Researcher: The target is methylated-DNA--protein-cysteine methyltransferase from a Spirochaetota bacterium: MHSNLEFYTYLQYSLYEAIAFFNFRIYIFGSEKTIKAIMFDSYCEKKVLKSIINSAHKGLTPVIKEAIHFFKQYEQKIFIQPPQCDLSLYTSNEQKVLKELLLIQPGNTISYGELAAQCGFNGGARFVGNVMASNIFPVLFPCHRVIRSNGDIGNYSGDIKIKEFLLAWEKENENSSVKQRTIHYAEYANKK

The starting design is an 84-residue minibinder: MSERQEELLEQYEDNAELYELFTERLNELIAELERLEADDDDDDDDEQFFKEDAMESLRKRISKLKADIAFVTSIRKEIVREAQ

In silico complex, binder last:
Amino acid sequence: MHSNLEFYTYLQYSLYEAIAFFNFRIYIFGSEKTIKAIMFDSYCEKKVLKSIINSAHKGLTPVIKEAIHFFKQYEQKIFIQPPQCDLSLYTSNEQKVLKELLLIQPGNTISYGELAAQCGFNGGARFVGNVMASNIFPVLFPCHRVIRSNGDIGNYSGDIKIKEFLLAWEKENENSSVKQRTIHYAEYANKK
Amino acid sequence: MSERQEELLEQYEDNAELYELFTERLNELIAELERLEADDDDDDDDEQFFKEDAMESLRKRISKLKADIAFVTSIRKEIVREAQ
Repeated sequence: MHSNLEFYTYLQYSLYEAIAFFNFRIYIFGSEKTIKAIMFDSYCEKKVLKSIINSAHKGLTPVIKEAIHFFKQYEQKIFIQPPQCDLSLYTSNEQKVLKELLLIQPGNTISYGELAAQCGFNGGARFVGNVMASNIFPVLFPCHRVIRSNGDIGNYSGDIKIKEFLLAWEKENENSSVKQRTIHYAEYANKK
Repeated sequence: MSERQEELLEQYEDNAELYELFTERLNELIAELERLEADDDDDDDDEQFFKEDAMESLRKRISKLKADIAFVTSIRKEIVREAQ
């Protein structure tokens, strides 16, 4: 698992904003062009988070505003495309797994082995699991939707209660109201 | 103790704790990389492919963490210099 200890200089001098997301506090770090990380307060070593925030600058960029919008829409069961994220810390194969993850719609789940197969990785379930554990863009890249083939939600590198909550929240979304909100978003995005 | 001296001491102690955390983590990653590098004999072709990817990831993570250690070291030197 990547920890926030490993990203100190990567996030140094970035812009950030802290928001409420349901009952969680999250930090959104970004540059002018890409999101650099999403951190739930509960994941972070407090001393490291304090140091990152002291060296970063609270502020908004267009991409941070897009991320805030994504999270606010998520709370309304309106599922939009995530903002651009900086994937430079990941290998080409890790990036392939993360990008394939974007195809898994809310309310659906996939096993580690099935996701590996979609990436073309024969026998790569453990590799996929390691990528899920190293995801620094939780929710934006929906690693919470990857579960064991027997239906167990498995481990979550951060707080398993967050994974359980997100899965339950998305499953309430199988009614027709999701389609209605999705249609409204598409109309809104086309006007912009 | 003046207000500035109290600030410098707190900054020094915070920085020292970060250095210890980063160093401990760095040693863990190096040990894992060395473990993977030594493990040649038992893997099939699929396992070898994913091992190479894991080593590349570890090398990137080690490099970033070394930069973090260098940074907190430079801050500590500045704190000592200012206190003189």

Where does it sit?

Modeller: Its first helix lies along the target's Leu5, Glu6, Lys47 and Val48. Its second runs from the target's Phe121 and Phe127, past Thr91, to Thr9 and Gln12. All structures and binding outcomes here are computed, not measured.

Researcher: What does changing the binder's aspartate 68 to glutamate do?

Modeller: Predicted affinity is lower. Asp68, on the second helix, hydrogen-bonds to the target's Thr9, including its backbone. The candidate has no reliable pose, but a longer acid may fit those bonds poorly.

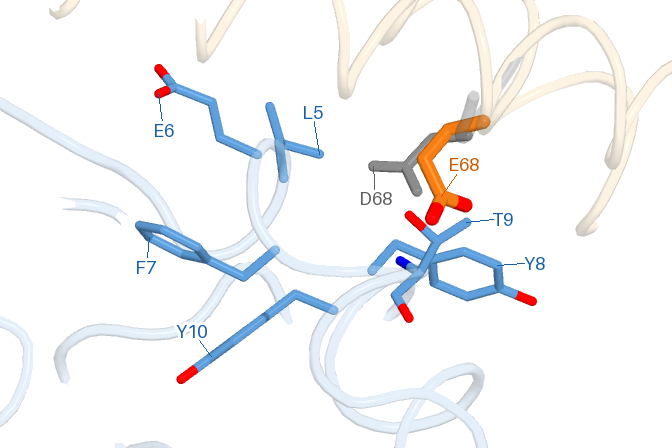
Aspartate 68 to glutamate near target Thr9, with the old side chain gray, the new one orange and target residues blue. Throughout, dashed lines are the polar contacts of just the one model drawn; only those that persist from model to model count as bonds in the text.

Researcher: And arginine 25 to methionine, with arginine 61 to histidine?

Modeller: The pair comes out behind in the prediction, its placement uncertain. The arginines, one on each helix, both form salt bridges with the target's Glu6, and neither replacement is dependably positive.

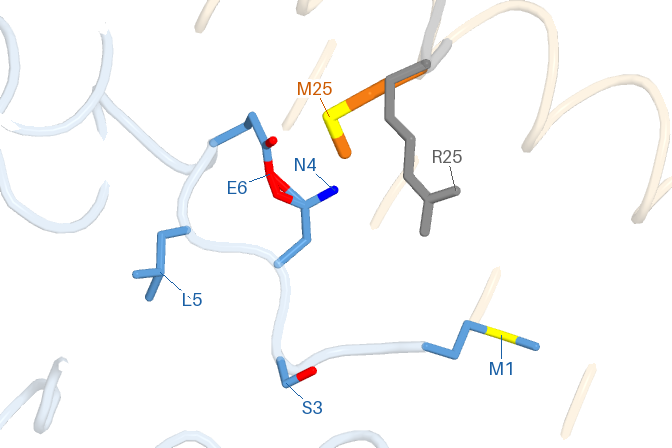
Arginine 25 to methionine near target Met1 and Glu6.

Researcher: Aspartate 53 to tyrosine, with phenylalanine 71 to methionine?

Modeller: Predicted affinity drops, and the model cannot settle on a pose. Asp53 hydrogen-bonds to the target's Thr91 and Asn93, where a ring may be too bulky. Phe71 also loses its ring, so the cause is unclear.

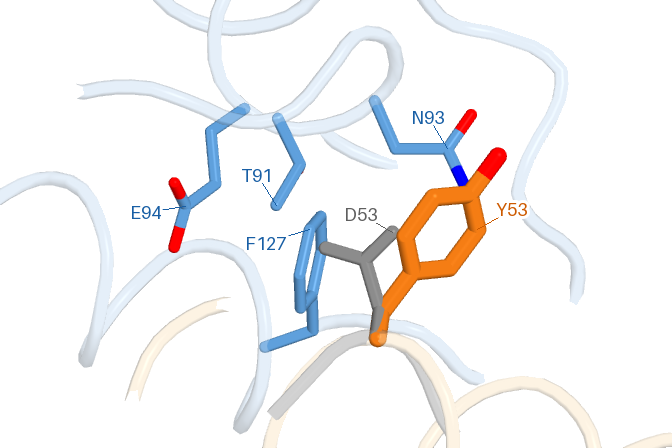
Aspartate 53 to tyrosine beside target Thr91, Asn93 and Phe127.

Researcher: Phenylalanine 71 to lysine alone?

Modeller: The prediction is about level, so the working design stays. Lysine still lies against the target's Tyr8 and Thr9, though no longer Gln12. Its hydrocarbon stem apparently substitutes adequately for the ring.

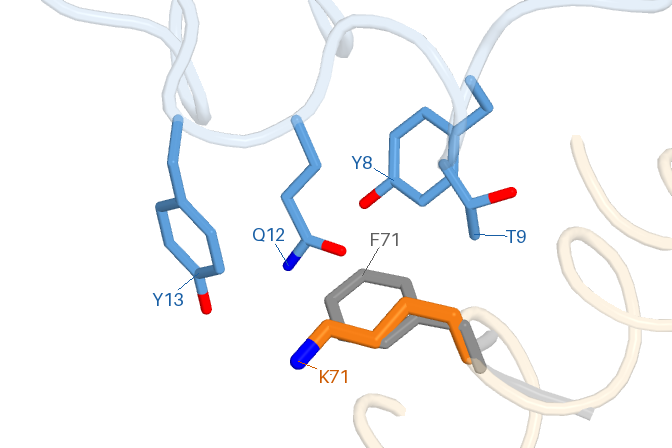
Phenylalanine 71 to lysine beside target Tyr8, Thr9 and Gln12.

Researcher: Arginine 25 to glutamate, phenylalanine 50 to arginine and alanine 67 to glycine?

Modeller: This candidate falls behind in the prediction, with no trustworthy pose. Glu25 could repel the target's Glu6, Arg50 brings charge to the target's Phe121 and Phe127, and glycine may loosen the second helix.

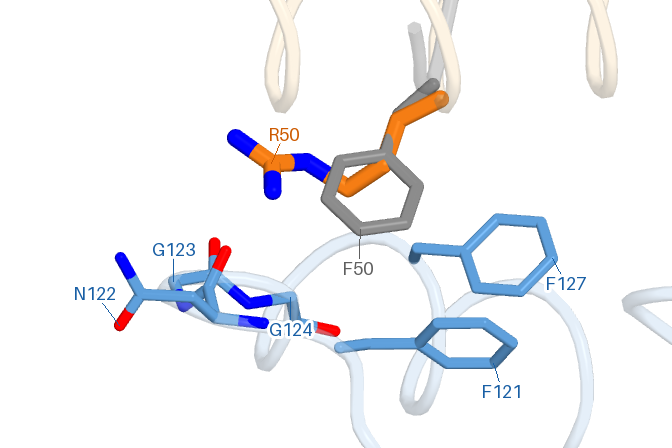
Phenylalanine 50 to arginine near target Phe121 and Phe127.

Researcher: Phenylalanine 49 to isoleucine, alanine 67 to glutamate and aspartate 68 to glutamine?

Modeller: Predicted affinity is much higher, and this becomes the working design. Ile49 gives up contact with the target's Asn93 and Phe121, Glu67 has no lasting partner, and neutral Gln68 rests on the target's Thr9. Elsewhere, the binder's Lys60 gains a hydrogen bond to the target's Ser88 backbone, while its Asp14 loses a salt bridge to target Lys47. The binder may sit differently, but no single change can be credited.

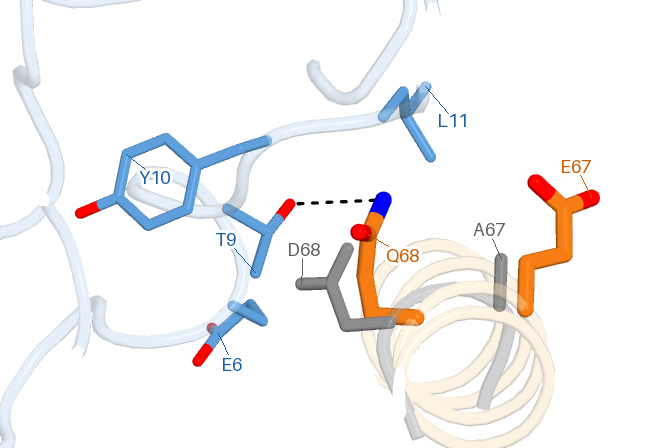
Aspartate 68 to glutamine and alanine 67 to glutamate near target Thr9 and Tyr10.

Researcher: What about arginine 25 to leucine?

Modeller: It comes out far behind in the prediction and cannot be placed with confidence. Arg25 lies against the target's Ser3 and Leu5 and pairs with its Glu6. Leucine has neither the reach nor the charge, suggesting that this salt bridge matters.

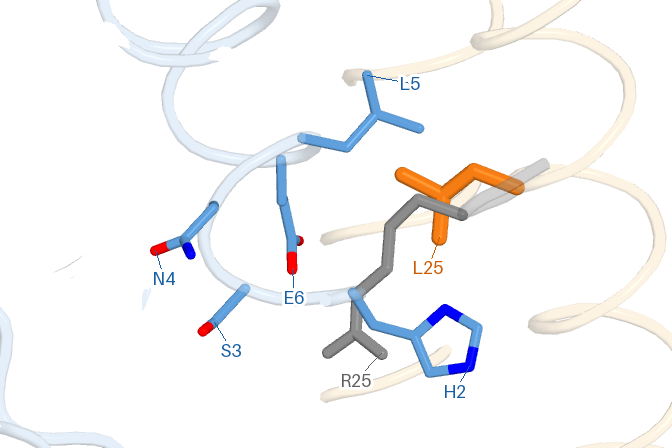
Arginine 25 to leucine beside target Ser3, Leu5 and Glu6.

Researcher: Glutamate 17 to glutamine, with arginine 25 to tyrosine?

Modeller: Predicted affinity falls sharply, leaving the pose unresolved. Position 17 loses its charge beside the target's Lys47, and tyrosine cannot form the salt bridge to target Glu6. The leucine result makes the latter the likelier cause.

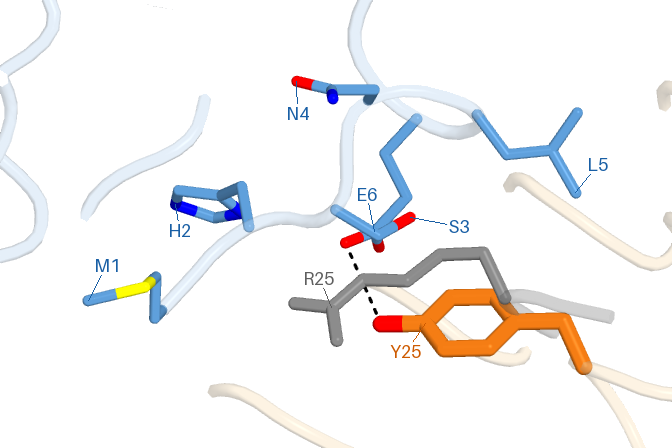
Arginine 25 to tyrosine near target Leu5 and Glu6.

Researcher: Glutamate 17 to isoleucine, on its own?

Modeller: This comes out ahead in the prediction and is carried forward. In the working design, Glu17 merely leans on the target's Lys47. Isoleucine keeps that contact and adds target Ser51, to which the binder's Asp14 now hydrogen-bonds. A nonpolar side chain probably seats the first helix more snugly.

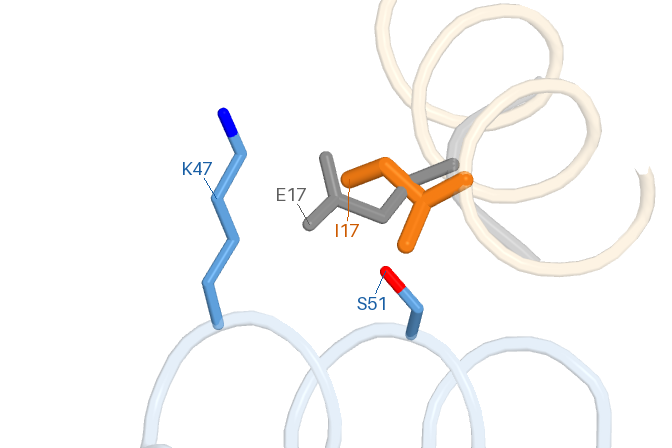
Glutamate 17 to isoleucine beside target Lys47 and Ser51.

Researcher: Glutamine 68 to tyrosine?

Modeller: Predicted affinity is lower. Tyrosine reaches the target's Gln12 but loses the hydrogen bond that Gln68 by now makes to the target's Thr9 backbone. The binder's Asp14 and Ile17 also leave target Ser51, so the ring may displace the binder.

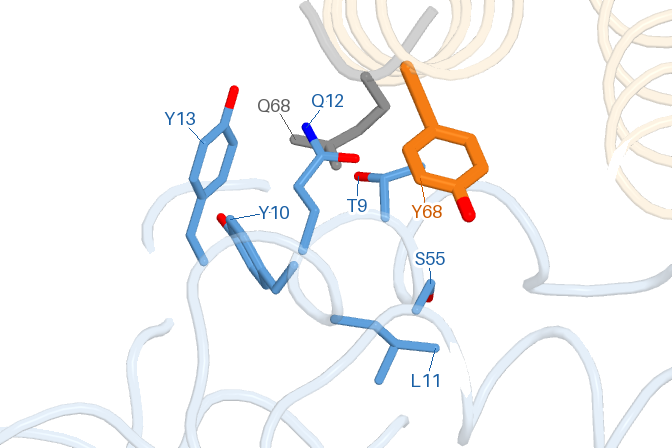
Glutamine 68 to tyrosine near target Thr9 and Gln12.

Researcher: Glutamate 10 to phenylalanine, leucine 18 to glycine and phenylalanine 71 to leucine?

Modeller: Together they trail badly in the prediction, without a dependable pose. The changes remove the acid paired with the target's Lys50, the side chain covering its Ser51 and Ile52, and the ring against its Gln12. Glycine may also weaken the first helix.

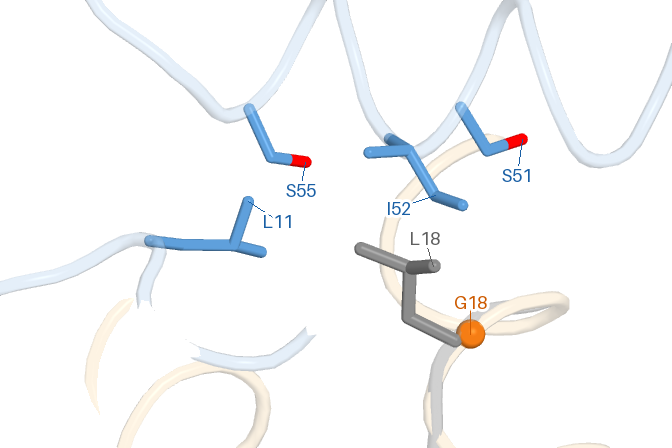
Leucine 18 to glycine near target Ser51 and Ile52.

Researcher: Arginine 61 to tyrosine, with glutamate 67 to histidine?

Modeller: Predicted affinity is far lower, and the binding position is uncertain. Arg61 pairs with the target's Glu6 and touches its Phe7, while Glu67 has no regular partner. A rigid, uncharged ring may fit badly at 61, though neither change is isolated.

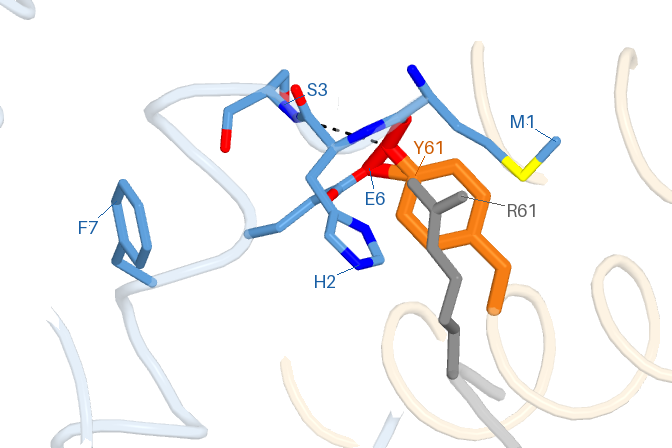
Arginine 61 to tyrosine near target Glu6 and Phe7.

Researcher: Arginine 25 to lysine, isoleucine 49 to threonine and aspartate 53 to alanine?

Modeller: The candidate ends up far behind in the prediction, with no clear pose. Lysine keeps the charge but has less reach toward the target's Glu6, and Ile49 only grazes target Asn93. Ala53's side chain cannot hydrogen-bond to the target's Thr91 and Asn93, plausibly a costly loss.

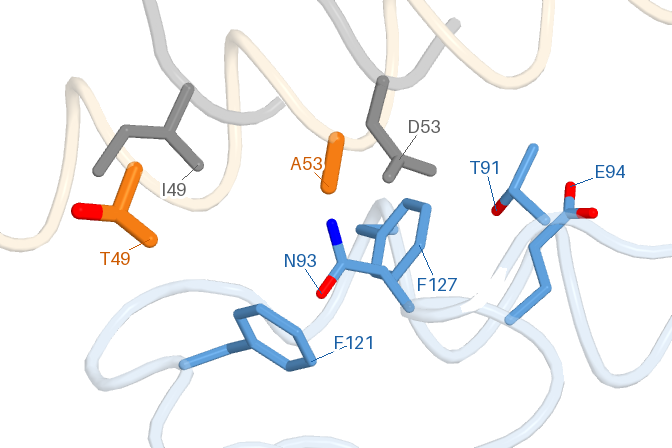
Aspartate 53 to alanine and isoleucine 49 to threonine near target Thr91 and Asn93.

Researcher: Leucine 18 to methionine, with phenylalanines 50 and 71 to tryptophan?

Modeller: Predicted affinity is much lower. Met18 keeps the target's Ser51 but loses its Ile52, Trp50 keeps the target's Phe121 and Phe127 but loses its Gly124, and Trp71 adds no new partner. Shape seems to matter more than bulk.

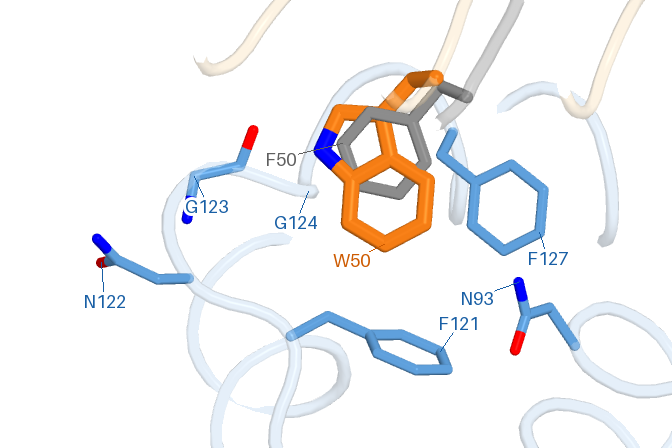
Phenylalanine 50 to tryptophan beside target Phe121, Gly124 and Phe127.

Researcher: Glutamate 10 to aspartate, leucine 21 to glutamate and leucine 29 to isoleucine?

Modeller: The prediction puts this far behind and offers no firm pose. Asp10 may fall short of the target's Lys50, Glu21 puts charge near its nonpolar Leu5 and Val48, and Ile29 alters the shape against its Glu6. Any could contribute.

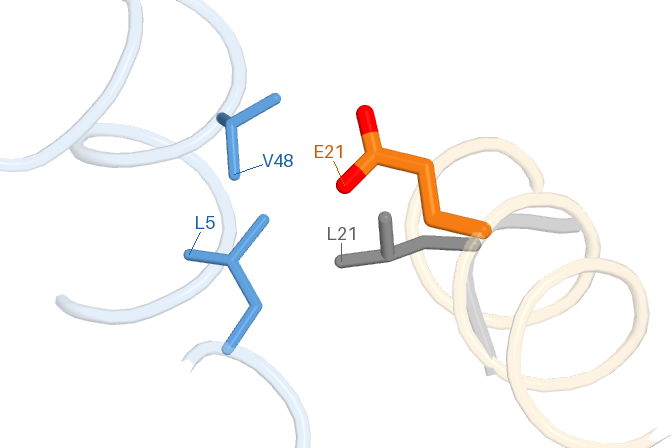
Leucine 21 to glutamate near target Leu5 and Val48.

Researcher: Arginine 61 to lysine, with lysine 64 to alanine?

Modeller: Predicted affinity is higher, and both join the working design. Lys61 gives up the salt bridge to the target's Glu6, Ala64 loses target Tyr10, and both only brush target Leu89. The binder's Ile17 gains contact with target Val48. Smaller side chains may relieve crowding, but the contacts do not really explain the gain.

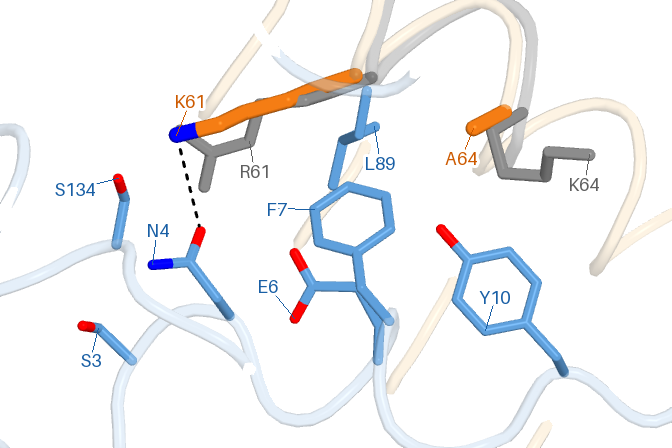
Arginine 61 to lysine and lysine 64 to alanine near target Glu6, Tyr10 and Leu89.

Researcher: Phenylalanine 50 to isoleucine, with glutamate 67 to glutamine?

Modeller: They come out far behind in the prediction, with the pose in doubt. Glu67 scarcely meets the target's Gln12, so the likelier cost is losing the flat ring against its Phe121, Gly124 and Phe127.

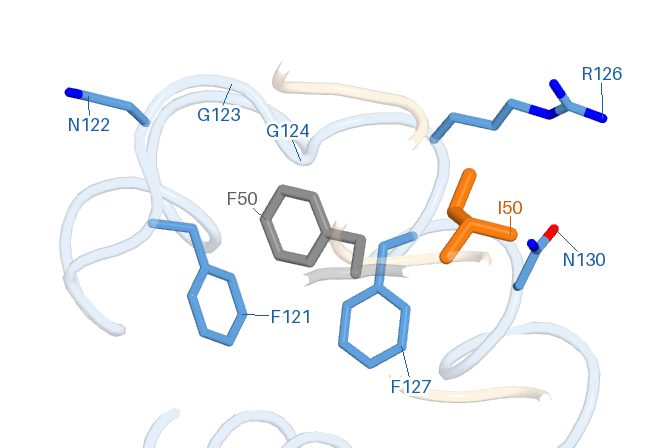
Phenylalanine 50 to isoleucine near target Phe121, Gly124 and Phe127.

Researcher: Which design is best overall?

Modeller: The one carrying Ile17, Ile49, Lys61, Ala64, Glu67 and Gln68. It has a confidently modelled interface and far higher predicted affinity than the start: MSERQEELLEQYEDNAILYELFTERLNELIAELERLEADDDDDDDDEQIFKEDAMESLRKKISALKEQIAFVTSIRKEIVREAQ

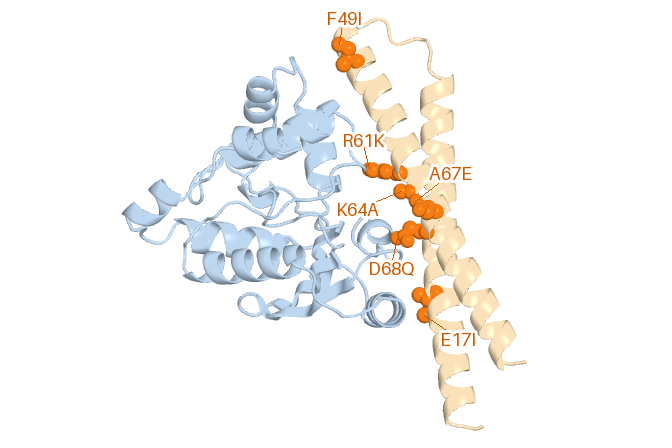
The final complex, with the target pale blue, the binder pale orange and changed side chains as orange spheres.

Researcher: What does this target want from a binder?

Modeller: On the binder's first helix, the predictions favor arginine at 25 for the target's Glu6, and nonpolar Ile17, Leu18 and Leu21 against the target's Val48, Ser51, Ile52 and Leu5. The binder's Glu10 and Asp14 add polar links to target Lys50, Ser51 and Asn54.

On the second helix, they favor Phe50 against the target's Phe121 and Phe127, Asp53 bonding to its Thr91 and Asn93, and Gln68 bonding to its Thr9 backbone. The binder's Lys60 also bonds to the target's Ser88 backbone. Positions 49, 61 and 64 can manage with little contact, and 71 tolerates lysine in the starting design.

The predictions argue against replacing Arg25 or putting glutamate or tyrosine at 68. They also discourage altering Leu18, Phe50 or Asp53, though that evidence comes only from combined changes.